# Antibody substitutions against a DUF302 domain-containing protein

The target was a DUF302 domain-containing protein from Reichenbachiella, or possibly one domain of it.

Target sequence: MSTHRSVGQDPTIYVSPHNIDQTLSNVYVGIDRNSHKYINTLYYQADSTGIGEFVGSVYVVEFSMDHIEDLVSCEPTVAFDLPLKIMIWEEQGDVYLSYVNPFVFKRRYFIKGCDELLDQVNKAMIRIVNDAIRTN

Starting antibody Fv, numbered sequentially along each chain: VH: EVQLVQSGAEVKKPGESLKISCKGSGYDFNTAWIAWVRQMPGKGLEWMGMILFLFNITRYSPSFQGQVTISADKSITTAYLQWSSLKASDTAMYYCARGRGILSLELGYWGQGTLVTVSS VL: DIVMTQTPLSSPVTLGQPASISCRSSQSLVNSNGDSLLSWLQQRPGQPPRLLIYKASDRFSGVPDRFSGSGAGTDFTLKISRVEAEDVGVYYCMQDLEPPLTFGGGTKVEIK

Computed backbone of the complex, before any changes:
């Protein structure tokens, strides 16, 4: 199965140079380092008995950031895509990260305005992912 | 009240194995980092590594990678530090410490320490 | 690894007088939120360390207000406004921006 999936013009898939434990650790440290709020981690395991082609482990790290409620005030239906999420999964020994670009929310929910807040949300997600995949 | 209680002092010979413990109470362990910190006699503090009970995720200092094993048993809310073969240079006080808050790296709560003495 | 340098190594102080401890990091400790992720620890004789200050200037719960932290980026200071007998011990700065967490070499505060 390809590691790419098409959801409109997004998502962007990042390759982690680290194993899954280190990648998760880096995401957790990045959430704390950037003063965001951890909420929960969902875990899914698809095995070879599943009806689809993917076999592997999937983690969905849920978090919030300051003033996220302003996005809801801009368009309440965006709450279907909250809390913010970063997906981490392992496939055939390789580790990947992805998130839904917040400007997809703009198209999906017909949001008028709030472009600066959507950009801030996108920058927050990019920063967590970049911290997670750095090689230092 | 957050409390970390460590196992008692150990006197060992070089080459012996050892596992010391850090039992926590008074908080939810799943989202707390538990760090191990070494203090050699008369010396400063050294961060050895940490474990997050959520999925047993460990992170080691490069200086200690491969030298010790950090592990946990969630069922008894206990973290461990383990050597397969002790050296005289492992003689030190060992502390466990918990992050100040959820996923926090600031070491807010400390155990009482476990003195490990390794001598012939 | 981020190197932490403390000065002085020893600070003998008269009771009731101020003490000041400096800490410098080899690189900036500022996160994306603008916080400087530096902690100060106190270790009294025969005791484990305890957290005094986090984020350069925020006092941890139960820490007396005679302890204050200041600084940003790479240069930080811990001040004790009026040293008391119970303040004797070794003080460490620690960066908690990123693993591996690293400590300064310590400053011994003692009563002369």
């Amino acid at each position: 199965m390809s590691t790419h999936r098409s959801v409109g013009q997004d998502p962007t898939i990042y390759v982690s140079p680290h194993n899954i434990d280190q990648t998760l650790s880096n995401v957790y440290v990045g959430i704390d380092r950037n003063s965001h709020k951890y909420i929960n981690t969902l875990y899914y395991q698809a095995d070879s008995t599943g009806i689809g082609e993917f076999v592997g482990s999937v983690y969905v790290v849920e978090f919030s950031m300051d003033h996220i409620e302003d996005l809801v005030s801009c368009e309440p239906t965006v709450a279907f895509d909250l809390p913010l999420k970063i997906m981490i999964w392992e496939e055939q020994g390789d580790v990947y990260l992805s998130y839904v670009n917040p400007f997809v929310f703009k198209r999906r929910y017909f949001i008028k305005g709030c472009d600066e807040l959507l950009d801030q949300v996108n920058k927050a997600m990019i920063r967590i992912v970049n911290d997670a995949i750095r090689t230092n | 009240e957050v409390q970390l209680v460590q196992s008692g002092a150990e006197v060992k010979k070089p080459g012996e194995s050892l596992k010391i413990s850090c039992k926590g109470s008074g908080y939810d362990f799943n989202t707390a980092w538990i760090a191990w910190v070494r203090q050699m006699p008369g010396k400063g503090l050294e961060w050895m590594g940490m474990i997050l009970f959520l999925f047993n995720i460990t992170r080691y200092s490069p200086s200690f990678q491969g030298q010790v094993t950090i592990s946990a048993d969630k069922s008894i809310t206990t973290a461990y530090l383990q050597w397969s073969s002790l050296k005289a240079s492992d003689t030190a006080m060992y502390y466990c410490a918990r992050g100040r808050g959820i996923l926090s790296l600031e070491l807010g709560y400390w155990g009482q320490g476990t003195l490990v003495t390794v001598s012939s | 690894d981020i190197v932490m340098t403390q000065t002085p190594l020893s600070s003998p102080v008269t009771l009731g007088q101020p003490a000041s401890i400096s800490c410098r990091s080899s690189q900036s400790l500022v996160n994306s939120n603008g916080d400087s992720l530096l902690s100060w620890l106190q270790q009294r004789p025969g005791q484990p360390p305890r957290l005094l200050i986090y984020k350069a200037s925020d006092r941890f719960s139960g820490v007396p207000d005679r302890f204050s932290g200041s600084g940003a980026g790479t240069d930080f200071t811990l001040k004790i406004s009026r040293v008391e007998a119970e303040d004797v011990g070794v003080y460490y700065c620690m960066q908690d921006l990123e693993p591996p967490l690293t400590f300064g070499g310590g400053t011994k505060v003692e009563i002369k």

All structures and binding outcomes described here were computed, and none was measured.

## CDR-H3 and the light-chain loops

Heavy S104->L was flagged for a large predicted loss of affinity against the starting design, which remained the parent sequence. The serine, in CDR-H3, had only grazed target D32, and with leucine the complex could not be modelled reliably. A larger, nonpolar side chain may have been hard to accommodate beside a carboxylate that needed water or a polar partner.

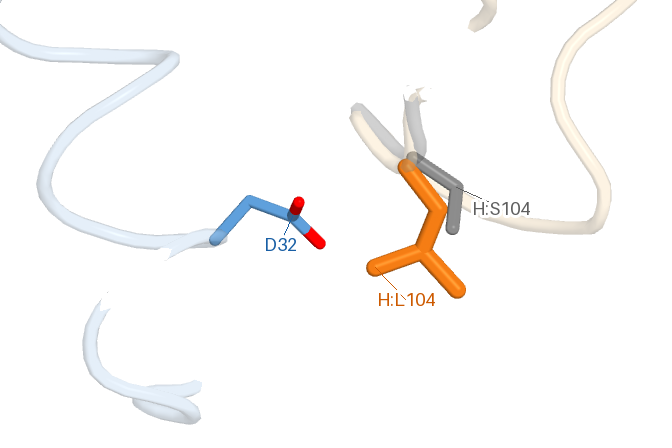
Heavy S104->L is laid onto the parent pose beside target D32, with the old side chain gray, the new one orange and the target blue. The close-ups each come from a single predicted structure, whose polar contacts are dashed; the text counts only contacts that most of the models share.

With light S32->Y, predicted binding came out far weaker than for the parent sequence, which was retained. This CDR-L1 serine had hydrogen-bonded to target N34 and rested against both N34 and R127. The variant had no dependable binding geometry. Tyrosine also carries a hydroxyl, but at the end of a bulky ring, probably too far out to stand in for that of serine.

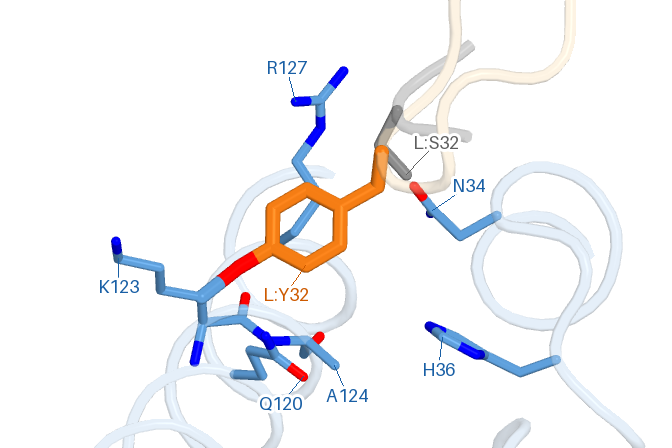
Light S32->Y is shown among target N34, H36, Q120, K123, A124 and R127.

Light S32->N was examined next. Modelled binding was greatly diminished, and the substitution was dropped. Asparagine can donate and accept hydrogen bonds, yet no reliable structure emerged to show it replacing the serine against target N34 and R127. Both replacements were larger than serine, suggesting that polarity was not enough and that space was limited.

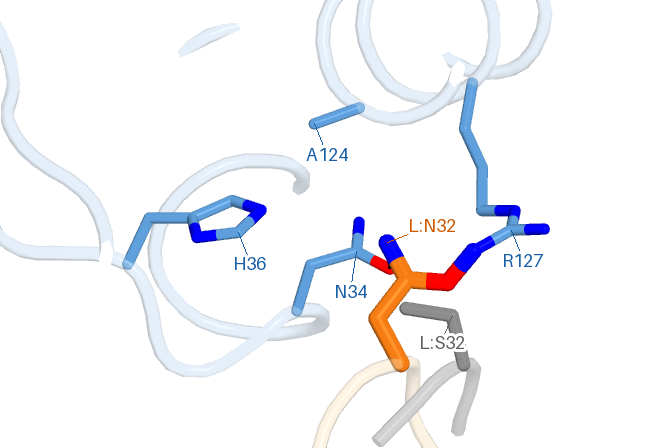
Light S32->N is shown with target N34, H36, A124 and R127.

The light P99->S variant was predicted to bind the target far worse and was not carried forward. The CDR-L3 proline had lain against target V29, whereas the variant could not be placed with confidence. Proline offers a nonpolar ring, well suited to a valine, and also restrains the backbone. Losing either property could have accounted for the result.

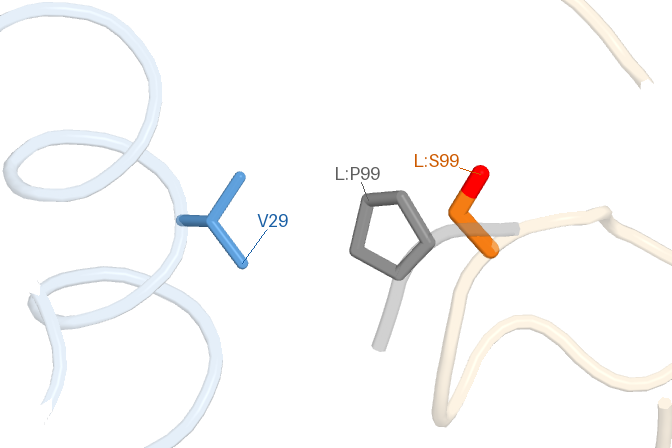
Light P99->S is shown beside target V29.

Heavy I102->R/light N31->D was flagged for a large predicted affinity loss, leaving the parent sequence unchanged. Heavy I102, in CDR-H3, had touched target Y38. Light N31, in CDR-L1, had lain against target R33 and hydrogen-bonded to its backbone and to target S35. Each substitution put a charge where a neutral side chain had made contact, which can be costly if the charge is buried without a partner. No trustworthy structure resulted, and the two effects could not be separated.

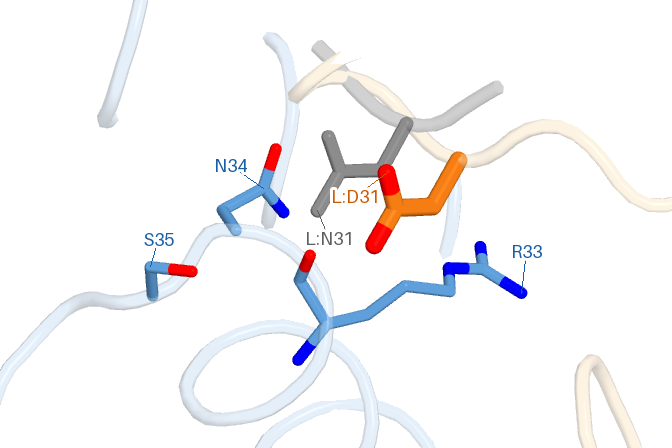
Light N31->D is shown with target R33, N34 and S35.

## CDR-H2 and CDR-H3

With heavy F55->M/S104->R, computed binding came out far weaker than for the parent sequence, and neither substitution was kept. Heavy F55, in CDR-H2, had rested on target T41, Y43 and Y59, while heavy S104 had brushed target D32. Arginine might have paired with that aspartate, but the variant found no convincing orientation. The result was consistent with a size limit at heavy 104, although exchanging the aromatic ring for flexible methionine could also have contributed.

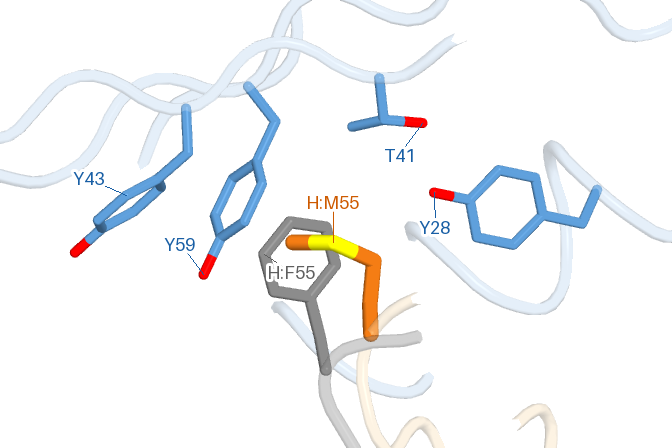
Heavy F55->M is shown with target Y28, T41, Y43 and Y59.

When heavy L103->F was examined, predicted binding was enhanced, and the variant became the parent sequence. Both residues at this CDR-H3 position lay against target Y28 and Y38, but a broad, flat ring probably complemented the tyrosines better than branched leucine did. New contacts joined heavy W33 to target V29, heavy L54 to target Y28, and heavy R59 to target S25. Meanwhile, heavy I102 left target Y38, and light N31 and N33 released target S35, so the gain may also have reflected a wider resettling of the interface.

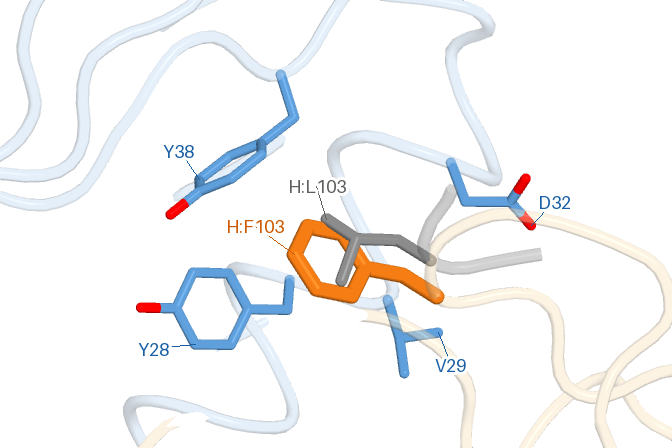
Heavy L103->F is shown among target Y28, V29, D32 and Y38.

The heavy F55->S/L105->V variant was expected to bind far worse than the new parent sequence and was set aside. Serine gave up the ring's contacts with target T41, Y43 and Y59 and made no lasting ones of its own. In CDR-H3, leucine had pressed against target V29, whereas the shorter valine scarcely reached target V29 and R33. Heavy I57 also parted from target S25, and light S32 from target R127. Lost packing apparently outweighed a new salt bridge from light D96 to target R33 and a contact from light E98 to target N136, though neither substitution could be blamed alone.

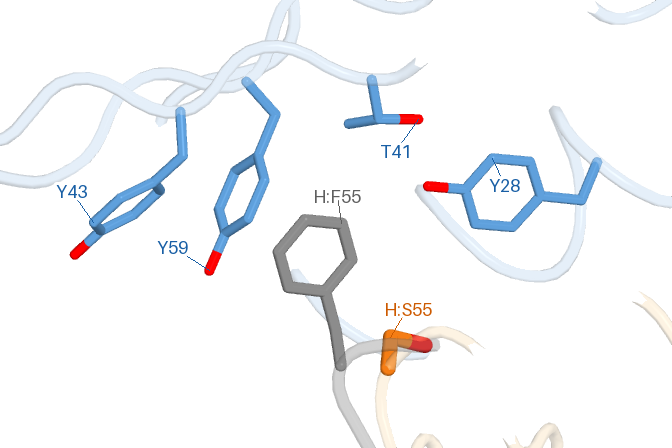
Heavy F55->S is shown with target Y28, T41, Y43 and Y59.

Heavy F55->P/N56->V was flagged for a steep fall in predicted affinity, and the parent sequence stood. The pair removed the ring from target T41, Y43 and Y59 and replaced an asparagine that had only skimmed target D21. No reliable complex was obtained. Proline and beta-branched valine both restrict the backbone, so side by side they may have distorted CDR-H2.

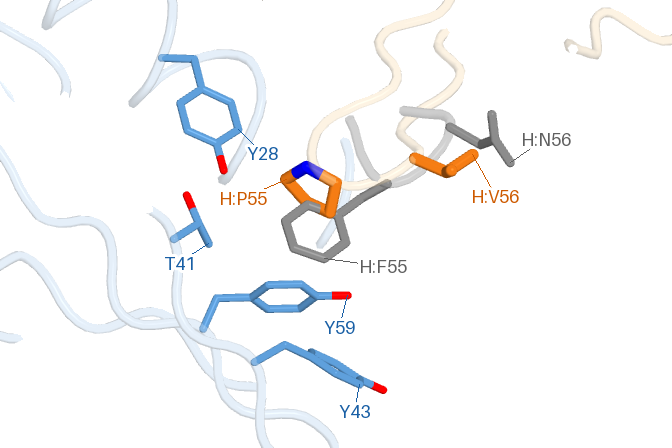
Heavy F55->P/N56->V is shown with target Y28, T41, Y43 and Y59.

With heavy R59->P, modelled binding came out far weaker than for the parent sequence, so arginine stayed. This CDR-H2 residue had extended along target Q22 and S25 and hydrogen-bonded to target S25 and N26. Proline maintained no contact with the target. It lacked arginine's reach and hydrogen-bond donors, and it may also have disturbed the local backbone.

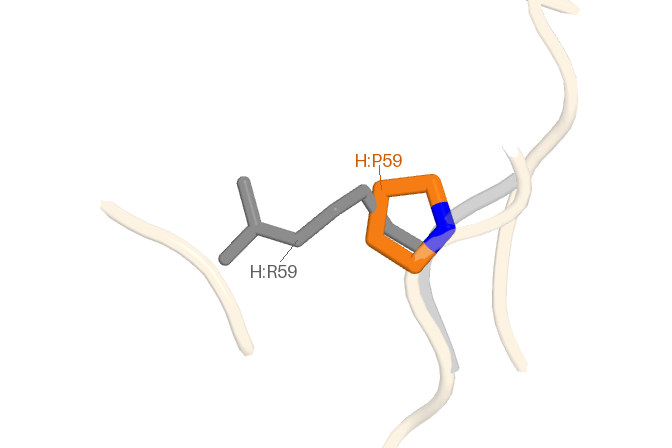
Heavy R59->P is shown with the parent laid onto the variant's pose and no target residue near enough to draw.

Heavy F55->N was then examined. Predicted binding was essentially unaffected, and the parent sequence kept phenylalanine. In place of the ring's contacts with target T41, Y43 and Y59, asparagine settled against target Y28 and hydrogen-bonded to it. A polar contact with one tyrosine thus appeared to compensate for packing lost elsewhere, implying that an aromatic ring was not essential here.

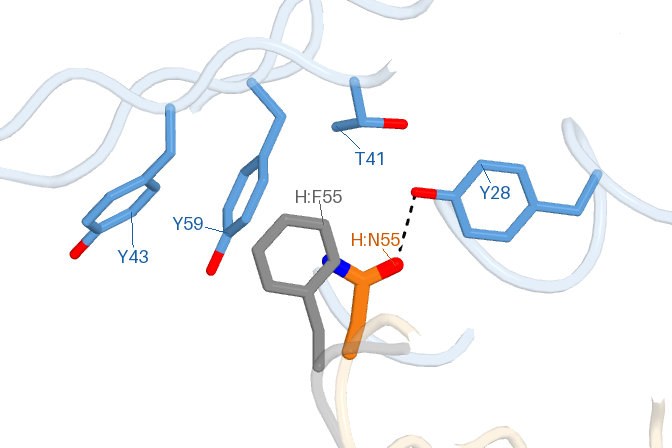
Heavy F55->N is shown with target Y28, T41, Y43 and Y59.

The heavy F103->Y variant was computed to bind far worse and was not retained. It added only a hydroxyl to the ring that had lain against target Y28 and Y38, yet its position on the target became uncertain. Since nonpolar leucine and phenylalanine had both been accommodated, the hydroxyl may have been crowded or buried without a hydrogen-bond partner.

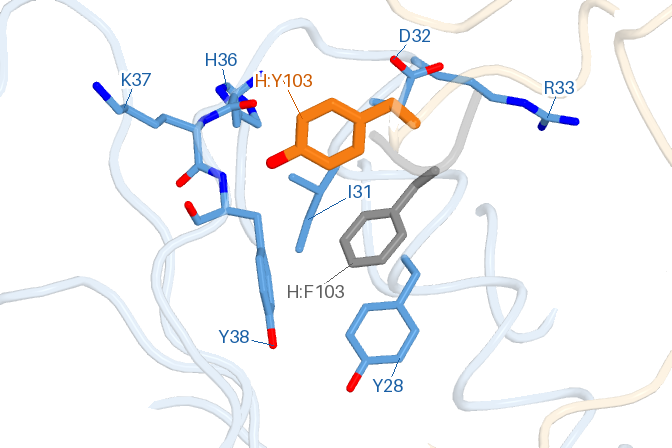
Heavy F103->Y is laid onto the parent pose among target residues including Y28, I31, D32 and Y38.

## CDR-L1 and CDR-H2

Light L37->Y was flagged for a predicted gain in affinity and joined heavy F103 in the parent sequence. Both leucine and tyrosine at this CDR-L1 position lay against target R33. An aromatic face can interact favorably with arginine's flat, positively charged end, which offered a plausible reason. The contacts alone did not explain the gain, since heavy W33 left target V29, heavy I57 left target S25, and heavy R59 lost its hydrogen bond to target N26.

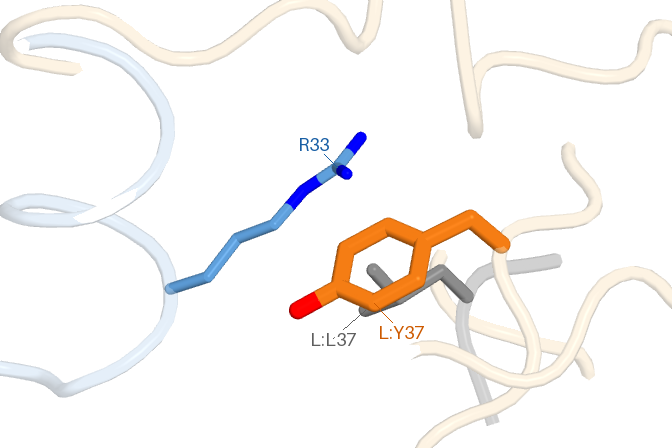
Light L37->Y is shown beside target R33.

With heavy F55->D/light N31->Y, predicted binding came out stronger than for the parent sequence, and both substitutions were carried forward. Like asparagine before it, aspartate traded the contacts with target T41, Y43 and Y59 for packing and a hydrogen bond with target Y28. Light N31 had by now been only brushing target R33 and D131, whereas the longer tyrosine lay against both and hydrogen-bonded to D131.

Heavy I57 also regained target S25, and heavy E106 no longer sat close to the like charge of target D32. The neutral result of heavy F55->N made the tyrosine an attractive explanation, but neither substitution was tested alone, so the gain belonged to the pair.

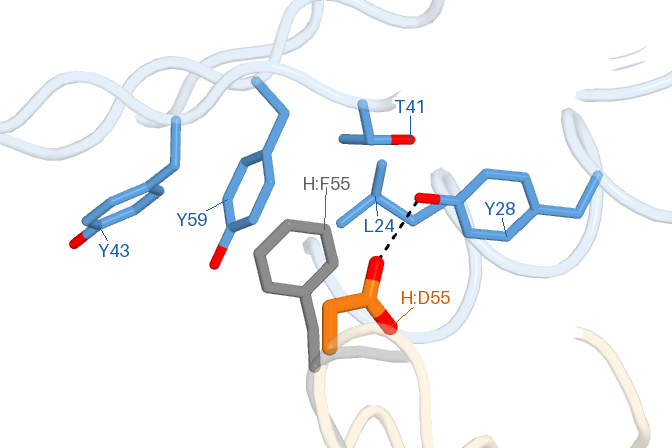
Heavy F55->D is shown with target L24, Y28, T41, Y43 and Y59.

When heavy R59->I was examined, computed binding was about unchanged, and the parent sequence was kept. Isoleucine preserved the packing against target Q22 and S25 and added target D21, but gave up arginine's hydrogen bond to S25. A hydrogen bond between heavy S104 and target D32 also disappeared. Taken with the proline variant, this suggested that heavy 59 needed to cover the target helix but did not need a positive charge.

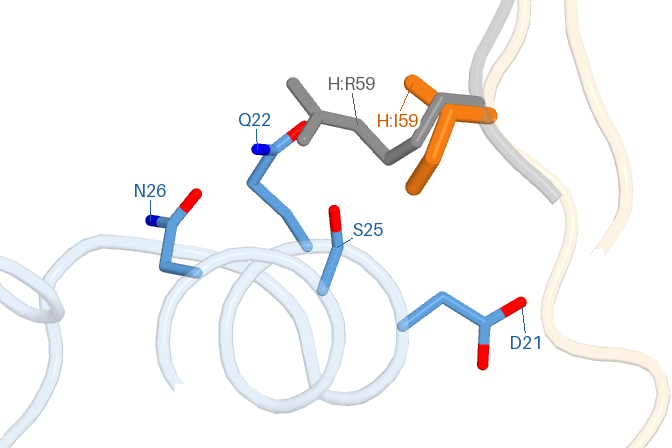
Heavy R59->I is shown with target D21, Q22, S25 and N26.

## The interface as a whole

The best design carried heavy F55->D/L103->F and light N31->Y/L37->Y. It was predicted to bind far better than the starting design, and its interface was modelled with confidence.

Final sequence: VH: EVQLVQSGAEVKKPGESLKISCKGSGYDFNTAWIAWVRQMPGKGLEWMGMILFLDNITRYSPSFQGQVTISADKSITTAYLQWSSLKASDTAMYYCARGRGIFSLELGYWGQGTLVTVSS VL: DIVMTQTPLSSPVTLGQPASISCRSSQSLVYSNGDSYLSWLQQRPGQPPRLLIYKASDRFSGVPDRFSGSGAGTDFTLKISRVEAEDVGVYYCMQDLEPPLTFGGGTKVEIK

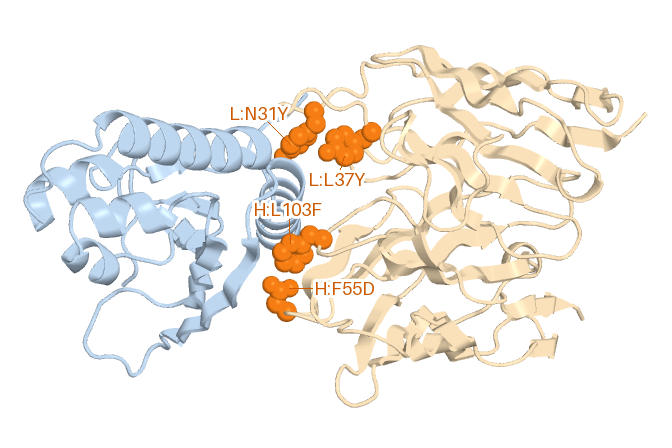
The whole final complex is shown with the target pale blue, the binder pale orange and the side chains that differ from the start as orange spheres.

The predictions favored a binder that covered the target's helical surface from D21 to R33, together with neighboring Y38 and D131. On the heavy chain, phenylalanine suited position 103 best, against target Y28 and Y38, while heavy L52, L54 and I57 added nonpolar packing around Y28 and heavy L105 covered target V29. Heavy 55 accepted either phenylalanine or a residue that hydrogen-bonded to target Y28, and heavy 59 accepted arginine or isoleucine against target Q22 and S25. On the light chain, the predictions favored tyrosine at 37 against target R33 and, in company with heavy D55, tyrosine at 31 spanning target R33 and D131.

They also favored keeping small serines at heavy 104 and light 32, which in the final model hydrogen-bonded to target D32 and D131 respectively, and keeping proline at light 99. The clearest changes to avoid were enlarging either serine, adding a hydroxyl to heavy F103 and placing proline at heavy 59. New charges at heavy 102 and light 31, a shorter residue at heavy 105, valine at heavy 56, and methionine, serine or proline at heavy 55 were also disfavored, but only on the evidence of paired substitutions.